# Nanobody variants against a Uma2 family endonuclease

Target, a Uma2 family endonuclease from Chloroflexota: MTVLEQVYTAEGLWALSHNPENYLRRFELSEGMLIEMSPASFKHGRDALKLGWFITGFVTEHKLGETTAAETGYILFKNLDGKDTVRAPDVGFISAARIPKEGLPEGYFPGAPDFAVEVISPTDQADEVQLKVMQYLKYGTRLIWLVYRKSQTVVVHTPTGSKTFDIDDILDGGDVLPGFKLAVRDIFA

Starting nanobody, numbered sequentially along the chain: EVQLVESGGGLVQPGGSLRLSCAASGFTFSDSPLSWVRQAPGKGLEWIGEINVNDVTDYNPSLKSLVTISRDNSKNTLYLQMNSLRAEDTATYYCTAMFWDYDGGGEAMYYWGQGTTVTVSS

This is the structural model for those sequences.
Amino acid sequence: MTVLEQVYTAEGLWALSHNPENYLRRFELSEGMLIEMSPASFKHGRDALKLGWFITGFVTEHKLGETTAAETGYILFKNLDGKDTVRAPDVGFISAARIPKEGLPEGYFPGAPDFAVEVISPTDQADEVQLKVMQYLKYGTRLIWLVYRKSQTVVVHTPTGSKTFDIDDILDGGDVLPGFKLAVRDIFA
Amino acid sequence: EVQLVESGGGLVQPGGSLRLSCAASGFTFSDSPLSWVRQAPGKGLEWIGEINVNDVTDYNPSLKSLVTISRDNSKNTLYLQMNSLRAEDTATYYCTAMFWDYDGGGEAMYYWGQGTTVTVSS
Repeated sequence: MTVLEQVYTAEGLWALSHNPENYLRRFELSEGMLIEMSPASFKHGRDALKLGWFITGFVTEHKLGETTAAETGYILFKNLDGKDTVRAPDVGFISAARIPKEGLPEGYFPGAPDFAVEVISPTDQADEVQLKVMQYLKYGTRLIWLVYRKSQTVVVHTPTGSKTFDIDDILDGGDVLPGFKLAVRDIFA
Repeated sequence: EVQLVESGGGLVQPGGSLRLSCAASGFTFSDSPLSWVRQAPGKGLEWIGEINVNDVTDYNPSLKSLVTISRDNSKNTLYLQMNSLRAEDTATYYCTAMFWDYDGGGEAMYYWGQGTTVTVSS
């Protein structure tokens, strides 16, 4: 690792991501440290889109808020020293009460999603995934699904703990998406 | 109106302990992450640590062994416990809150107390 890495604000990340030289590159921030994301595989994109379809359908029908697809930045925290944290979950959900009165933001969303889905690739490092989960929970995310295609499992995190669900189980939207149910097998079908 | 008022500062001898308080009003205390920051005379701001909405704390690594942050939601009060104080811990200590202004367009809003001064001297 070189000493040339620099610390980024959320605004710096936006500028970097929208520089034409970085057209196909995707970035997140962890406490000011730039993280470059690998391109999504076909299976990753398929699973993420399918999860987005299920969640968006329910959210729209019940008028619960807004959902976002992959590569959408959420500013989890604006640090005093500029070491901001920005994450881009594969599916994000913001409750209606948190939508700014001026309307949908032009840039990254100001705040953590209420619910985040991360589709985990085989190349993701376990410590990095755990850090991301801790950051979501730290800044107000109330429900997180980590989706593992290879094992066909979903690890559900909430502020009170975590639980692993397998192909025979049914996921629950909890208090975040009241009444939402999704069979794990339907994600991978 | 958001207000943060620090108290508990004063003169303390090296090696001593001190607990600072930050009384909060004008926002939902339990739903806001809160931080402590200090500024020694003639120096820049130094982040001490924070406590999130789930009572999970995070600390400046250089201060981690010396400080503990806690809060009491029933009293809307944030605390900073400092131990084994040294002359270099002489500073004005501030509590801060950051939250998103969804009524005004989603801007990050930072609120600061007026500070309480801690002097560590023989």

All structures and binding outcomes here are predictions from modeled interfaces, not measurements.

## 1. Positions 53 and 110

The binder takes isoleucine in place of Val53 (CDR2) and arginine in place of Tyr110 (CDR3). Val53 grazes target Lys138, while Tyr110 lies against target Lys78 and Leu80 and hydrogen-bonds to the Lys78 backbone.

The pair is predicted to destabilize the complex greatly, leaving the starting design as the incumbent. No reliable pose emerges. Arginine may sit poorly beside a lysine, but either replacement could be responsible.

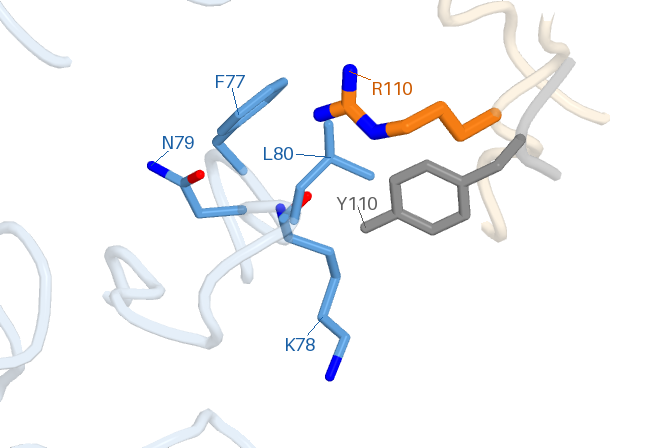
Arginine (orange) in place of Tyr110 (gray), overlaid on the earlier pose, with target Phe77, Lys78, Asn79 and Leu80 (blue). Dashes in these pictures mark polar contacts in a single prediction; some don't hold up in repeat predictions, and the text doesn't count them.

## 2. Position 110

This candidate has only aspartate in place of Tyr110, removing the ring that meets target Lys78 and Leu80.

Strong destabilization is predicted, and the binder cannot be placed reliably. A negative charge near the lysine apparently cannot substitute for a broad aromatic surface.

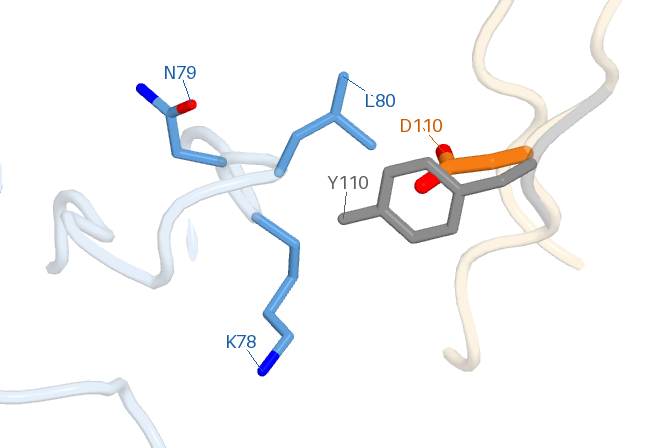
Aspartate in place of Tyr110, overlaid on the earlier pose beside target Lys78, Asn79 and Leu80.

## 3. Positions 104 and 108

CDR3 receives lysine in place of Gly104, which skims target Glu102, and glutamine in place of Ala108, which rests on target Lys78.

Together they are predicted to destabilize the complex. The pose is uncertain; glutamine might crowd a spot that suits a methyl group, but it is not tested alone.

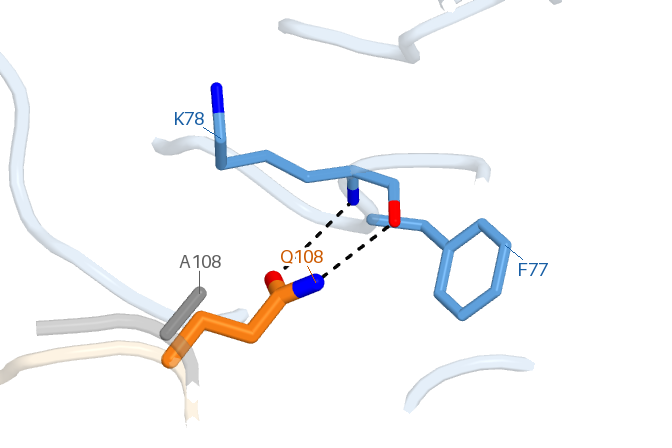
Glutamine in place of Ala108, with target Phe77 and Lys78.

## 4. Positions 58 and 105

Glutamate in place of Asp58 lengthens a CDR2 side chain that forms a salt bridge with target Lys138. Phenylalanine in place of Gly105 adds bulk where CDR3 brushes target Glu102.

The complex is predicted to be far less stable, with no dependable pose. Altered salt-bridge geometry and a strained loop are both possible causes.

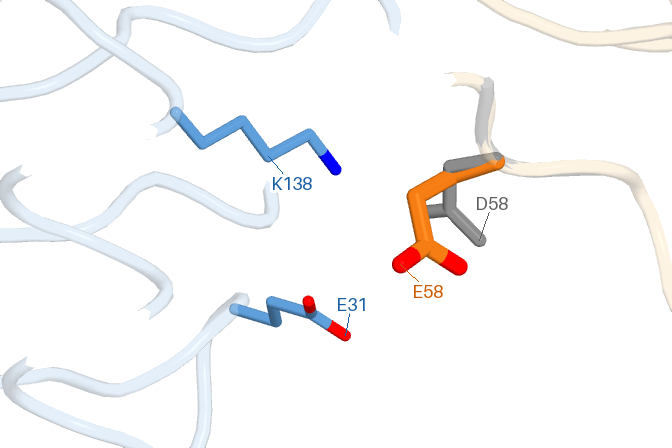
Glutamate in place of Asp58, overlaid on the earlier pose near target Glu31 and Lys138.

## 5. Positions 50 and 104

The candidate carries tyrosine in place of Glu50 (CDR2) and lysine in place of Gly104. Glu50 lies against target Lys138 and pairs with its charge; Gly104 has marginal contact with target Glu102.

These replacements are predicted to destabilize the complex severely, leaving its geometry unresolved. Candidate 3 shares the lysine and suffers less, which suggests that losing the salt bridge matters.

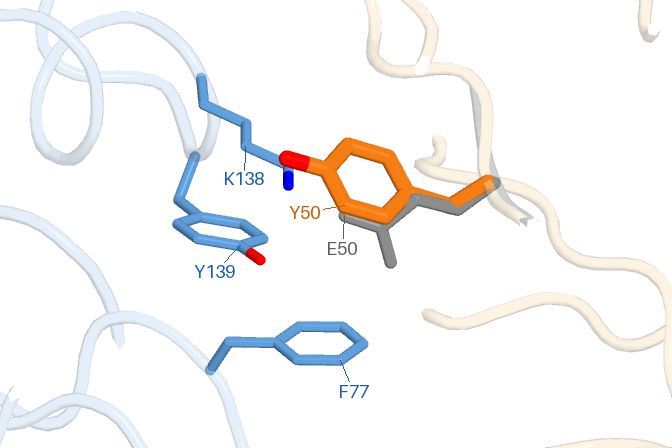
Tyrosine in place of Glu50, overlaid on the earlier pose with target Phe77, Lys138 and Tyr139.

## 6. Positions 53, 100 and 102

The binder has aspartate in place of Val53, near target Lys138, plus threonine in place of Trp100 and isoleucine in place of Tyr102 in CDR3. Trp100 covers target Ile75, Lys78, Pro110 and Gly111. Tyr102 nestles among target Arg98, Pro100, Phe109 and Pro110, hydrogen-bonding to Arg98 and the backbones of Lys101 and Pro110.

A large destabilization is predicted, without a trustworthy pose. Losing two well-connected rings is the likeliest cause, though the three effects cannot be separated.

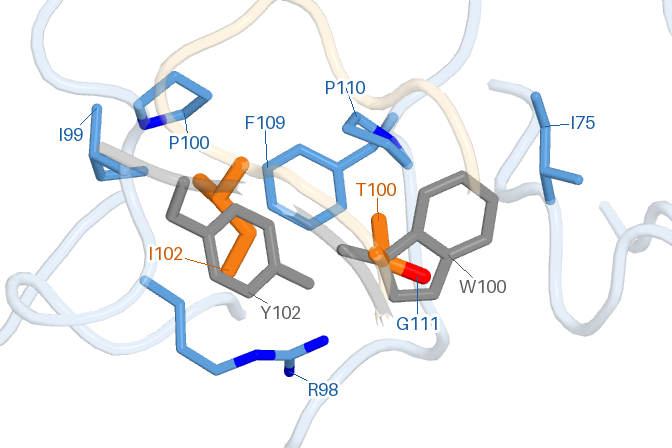
Isoleucine in place of Tyr102 and threonine in place of Trp100, overlaid on the earlier pose with target residues including Ile75, Arg98 and Pro110.

## 7. Position 106

Alanine in place of Gly106 adds a methyl group where CDR3 lightly touches target Pro110.

This is predicted to destabilize the complex greatly. No reliable pose results, and the glycine's sparse contacts do not explain the loss.

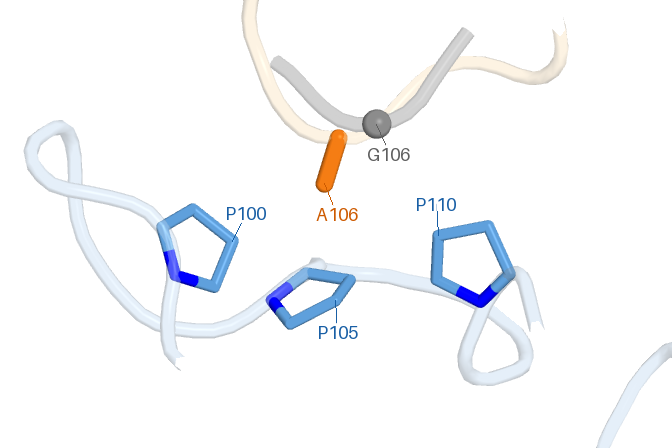
Alanine in place of Gly106, with target Pro100, Pro105 and Pro110.

## 8. Positions 52 and 104

The candidate has glycine in place of Asn52 (CDR2) and aspartate in place of Gly104. Asn52 rests on target Lys138 and hydrogen-bonds to its backbone; Gly104 skims target Glu102.

The pair is predicted to stabilize the complex greatly, and this candidate becomes the incumbent. Both new residues make little contact. However, binder Val53 gains a backbone-to-backbone hydrogen bond with target Lys138 and contact with target Gly140, and binder Pro33 reaches target Tyr139. Binder Asn54 loses its bond to the backbone of target Leu137. Glycine may let CDR2 settle closer, though this candidate isolates neither replacement.

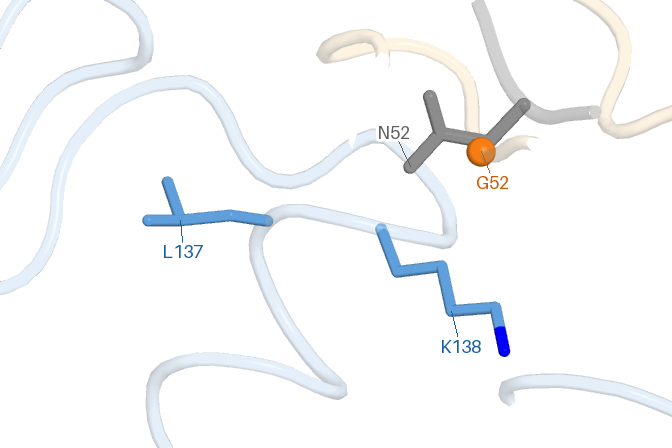
Glycine in place of Asn52, with target Leu137 and Lys138.

## 9. Positions 104 and 106

CDR3 takes histidine in place of Asp104 and methionine in place of Gly106. The old residues graze target Glu102 and Pro110, respectively.

Predicted stability is essentially unchanged, so the incumbent stays. The histidine finds no lasting partner, while the methionine contacts target Pro100, Glu102, Pro105 and Pro110. CDR2 adds contacts with target Leu137 and Lys138, but binder Gly105 loses a hydrogen bond to target Glu102. Gains and losses may cancel.

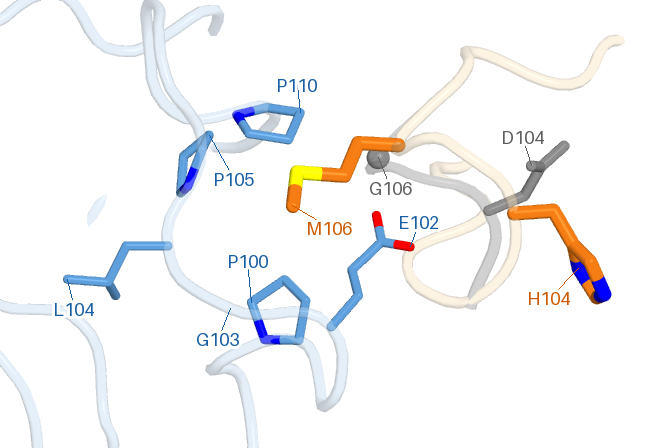
Methionine in place of Gly106 and histidine in place of Asp104, with target residues including Pro100, Glu102, Pro105 and Pro110.

## 10. Position 98

The single replacement is phenylalanine in place of Met98, a CDR3 residue lying against target Phe77.

It is predicted to stabilize the complex and is carried forward. The ring keeps the same partner, while binder Asn54 regains its bond to target Leu137 and binder Val56 meets target Lys138. A rigid aromatic group probably fits target Phe77 better than flexible methionine does.

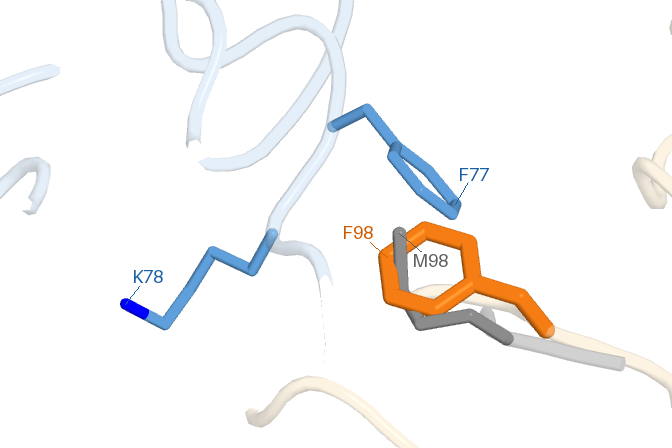
Phenylalanine in place of Met98, with target Phe77 and Lys78.

## 11. Position 104

Glycine in place of Asp104 removes a negative charge close to the similarly charged target Glu102.

The predicted effect is about neutral, and the incumbent keeps its aspartate. Glycine forms a backbone hydrogen bond with target Lys101 and binder Pro33 reaches target Phe77, but binder Gly105 loses its bond to target Glu102. This tolerance suggests that Gly52 supplies most of candidate 8's gain.

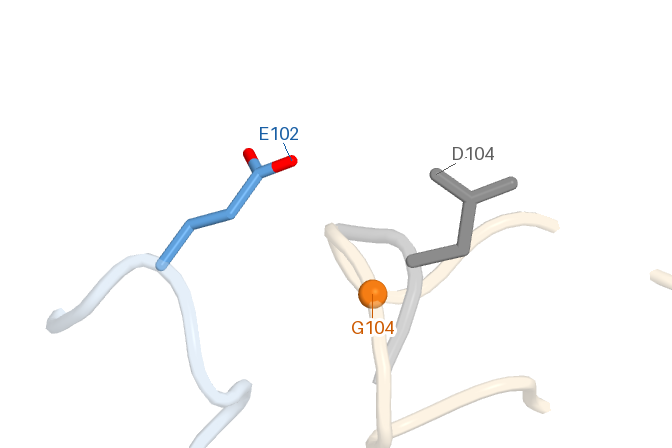
Glycine in place of Asp104, with target Glu102.

## 12. Positions 58 and 110

The binder has serine in place of Asp58 and glutamate in place of Tyr110. Asp58 pairs with target Lys138 while lying near acidic target Glu31; Tyr110 covers target Lys78 and Leu80.

This candidate is predicted to destabilize the complex greatly. Serine offers target Lys138 only a hydrogen bond, glutamate scarcely reaches target Leu80, and binder Val53 loses contact with target Tyr139. The missing ring and salt bridge probably outweigh any relief of repulsion.

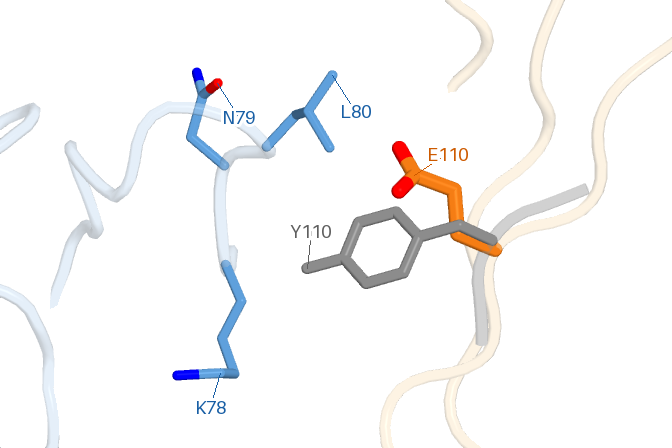
Glutamate in place of Tyr110, with target Lys78, Asn79 and Leu80.

## 13. Positions 56 and 102

Phenylalanine in place of Val56 (CDR2) accompanies histidine in place of Tyr102. Val56 touches target Leu137 and Lys138, and Tyr102 occupies the site around target Arg98 and Pro110.

The prediction is a destabilized complex. Phenylalanine keeps valine's contacts and adds target Met134, but histidine only brushes the tyrosine's site and lacks its hydrogen bonds. That loss plausibly dominates.

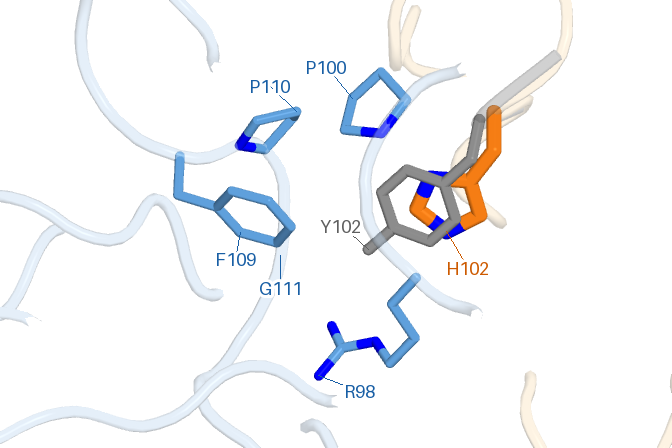
Histidine in place of Tyr102, with target Arg98, Pro100, Phe109, Pro110 and Gly111.

## 14. Position 102

Glycine in place of Tyr102 removes the side chain lying among target Arg98, Pro100, Phe109 and Pro110.

This alone is predicted to destabilize the complex severely, and no convincing pose remains. The tyrosine appears to be an anchor, combining ring packing with hydrogen bonding.

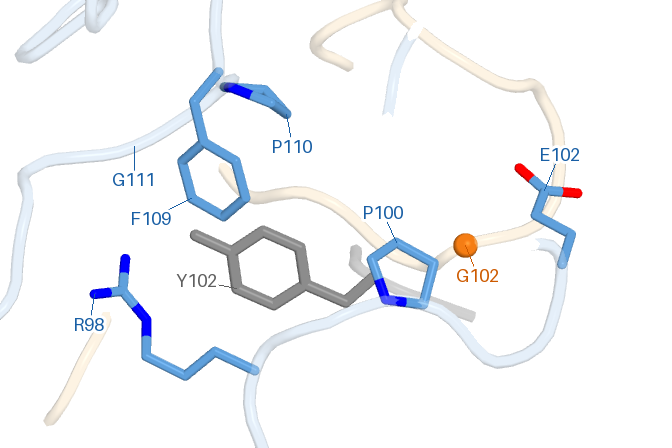
Glycine in place of Tyr102, with target residues including Arg98, Pro100, Phe109 and Pro110.

## 15. Positions 104 and 110

The replacements are tyrosine in place of Asp104, near target Glu102, and tryptophan in place of Tyr110, against target Lys78 and Leu80.

They are predicted to destabilize the complex. The new tyrosine has no consistent partner. Tryptophan retains the backbone bond to target Lys78 and contacts target Phe77, Asn79 and Leu80, but no longer lies against the lysine. The larger ring may fit less well, although its effect is not isolated.

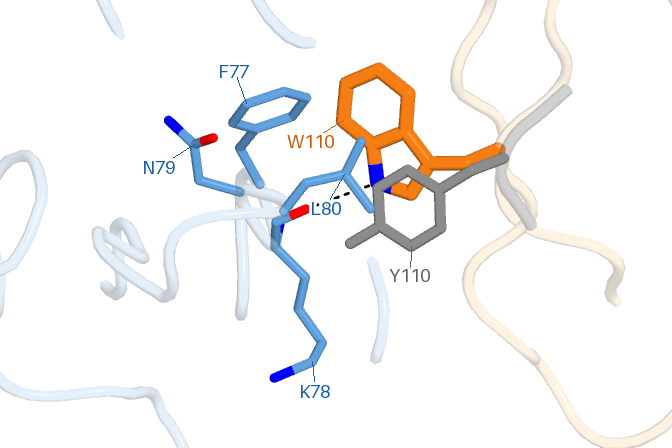
Tryptophan in place of Tyr110, with target Phe77, Lys78, Asn79 and Leu80.

## 16. Positions 33, 104 and 105

The candidate has leucine in place of Pro33 (CDR1), glycine in place of Asp104 and aspartate in place of Gly105. Pro33 touches target Tyr139, Asp104 sits near target Glu102, and the Gly105 backbone hydrogen-bonds to that glutamate.

The combination is predicted to stabilize the complex, and all three enter the incumbent. Leucine spans target Phe77, Lys138 and Tyr139. Glycine makes backbone hydrogen bonds with target Lys101 and Glu102, and binder Asp103 gains a salt bridge with that lysine. The new aspartate touches target Glu102 despite their like charges. Broader hydrophobic contact and backbone pairing may both contribute.

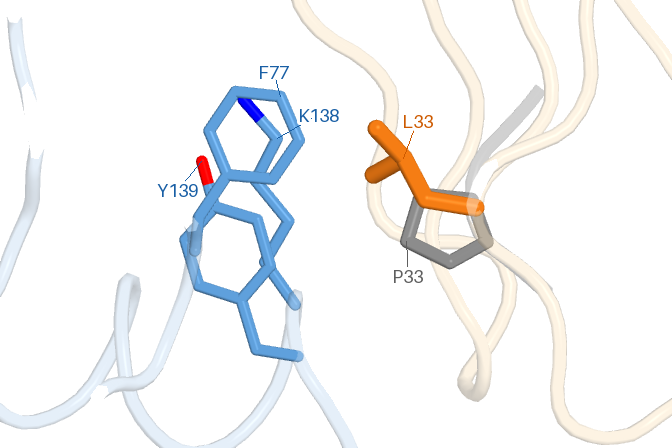
Leucine in place of Pro33, with target Phe77, Lys138 and Tyr139.

## 17. Positions 106 and 110

CDR3 takes tyrosine in place of Gly106, which grazes target Pro100 and Pro110, and phenylalanine in place of Tyr110, which contacts target Lys78 and Leu80.

The pair is predicted to destabilize the complex, so the incumbent stands. Phenylalanine contacts target Phe77 through Leu80 but lacks the hydrogen bond to the Lys78 backbone. The new tyrosine rests on both prolines, while binder Tyr102 loses its packing with target Arg98 and Pro100 and its backbone bond to target Lys101. Either the missing hydroxyl or the disturbed anchor could be responsible.

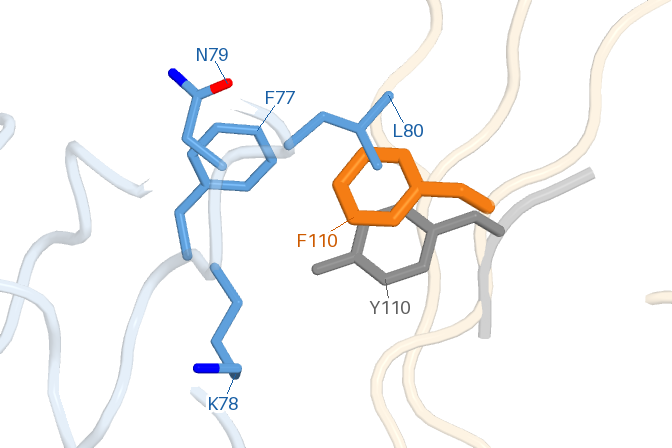
Phenylalanine in place of Tyr110, with target Phe77, Lys78, Asn79 and Leu80.

## Resulting design

Candidate 16 is the best overall, with a confidently modeled interface and a complex predicted to be far more stable than the starting one. It differs from the start at Leu33, Gly52, Phe98 and Asp105.

Its sequence: EVQLVESGGGLVQPGGSLRLSCAASGFTFSDSLLSWVRQAPGKGLEWIGEIGVNDVTDYNPSLKSLVTISRDNSKNTLYLQMNSLRAEDTATYYCTAFFWDYDGDGEAMYYWGQGTTVTVSS

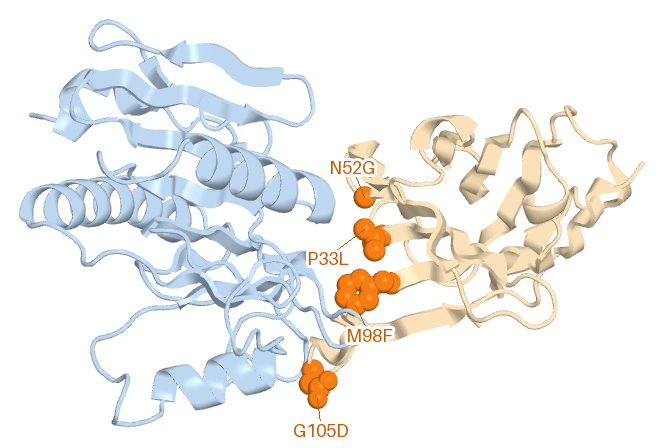
The whole final complex, with the target pale blue, the binder pale orange and side chains that differ from the start as orange spheres.

## What this target wants

In CDR3, the predictions favor aromatic residues: Phe98 against target Phe77, Tyr102 at target Arg98 and Pro110, and Tyr110 against target Lys78 and Leu80. Binder Trp100 also makes broad contact, though it is never changed alone.

Around target Lys138, they favor acidic Glu50 and Asp58 on the binder, a minimal Gly52 that appears to permit backbone pairing by Val53, and hydrophobic Leu33. These preferences rest on combined replacements.

Avoid shrinking binder Tyr102, putting a charge at position 110, or disrupting the CDR2 salt bridges. Binder position 104 tolerates glycine or aspartate, while no larger residue tried at 106 brings a predicted gain. Extra contacts appear to be worth little when the anchoring tyrosines lose theirs.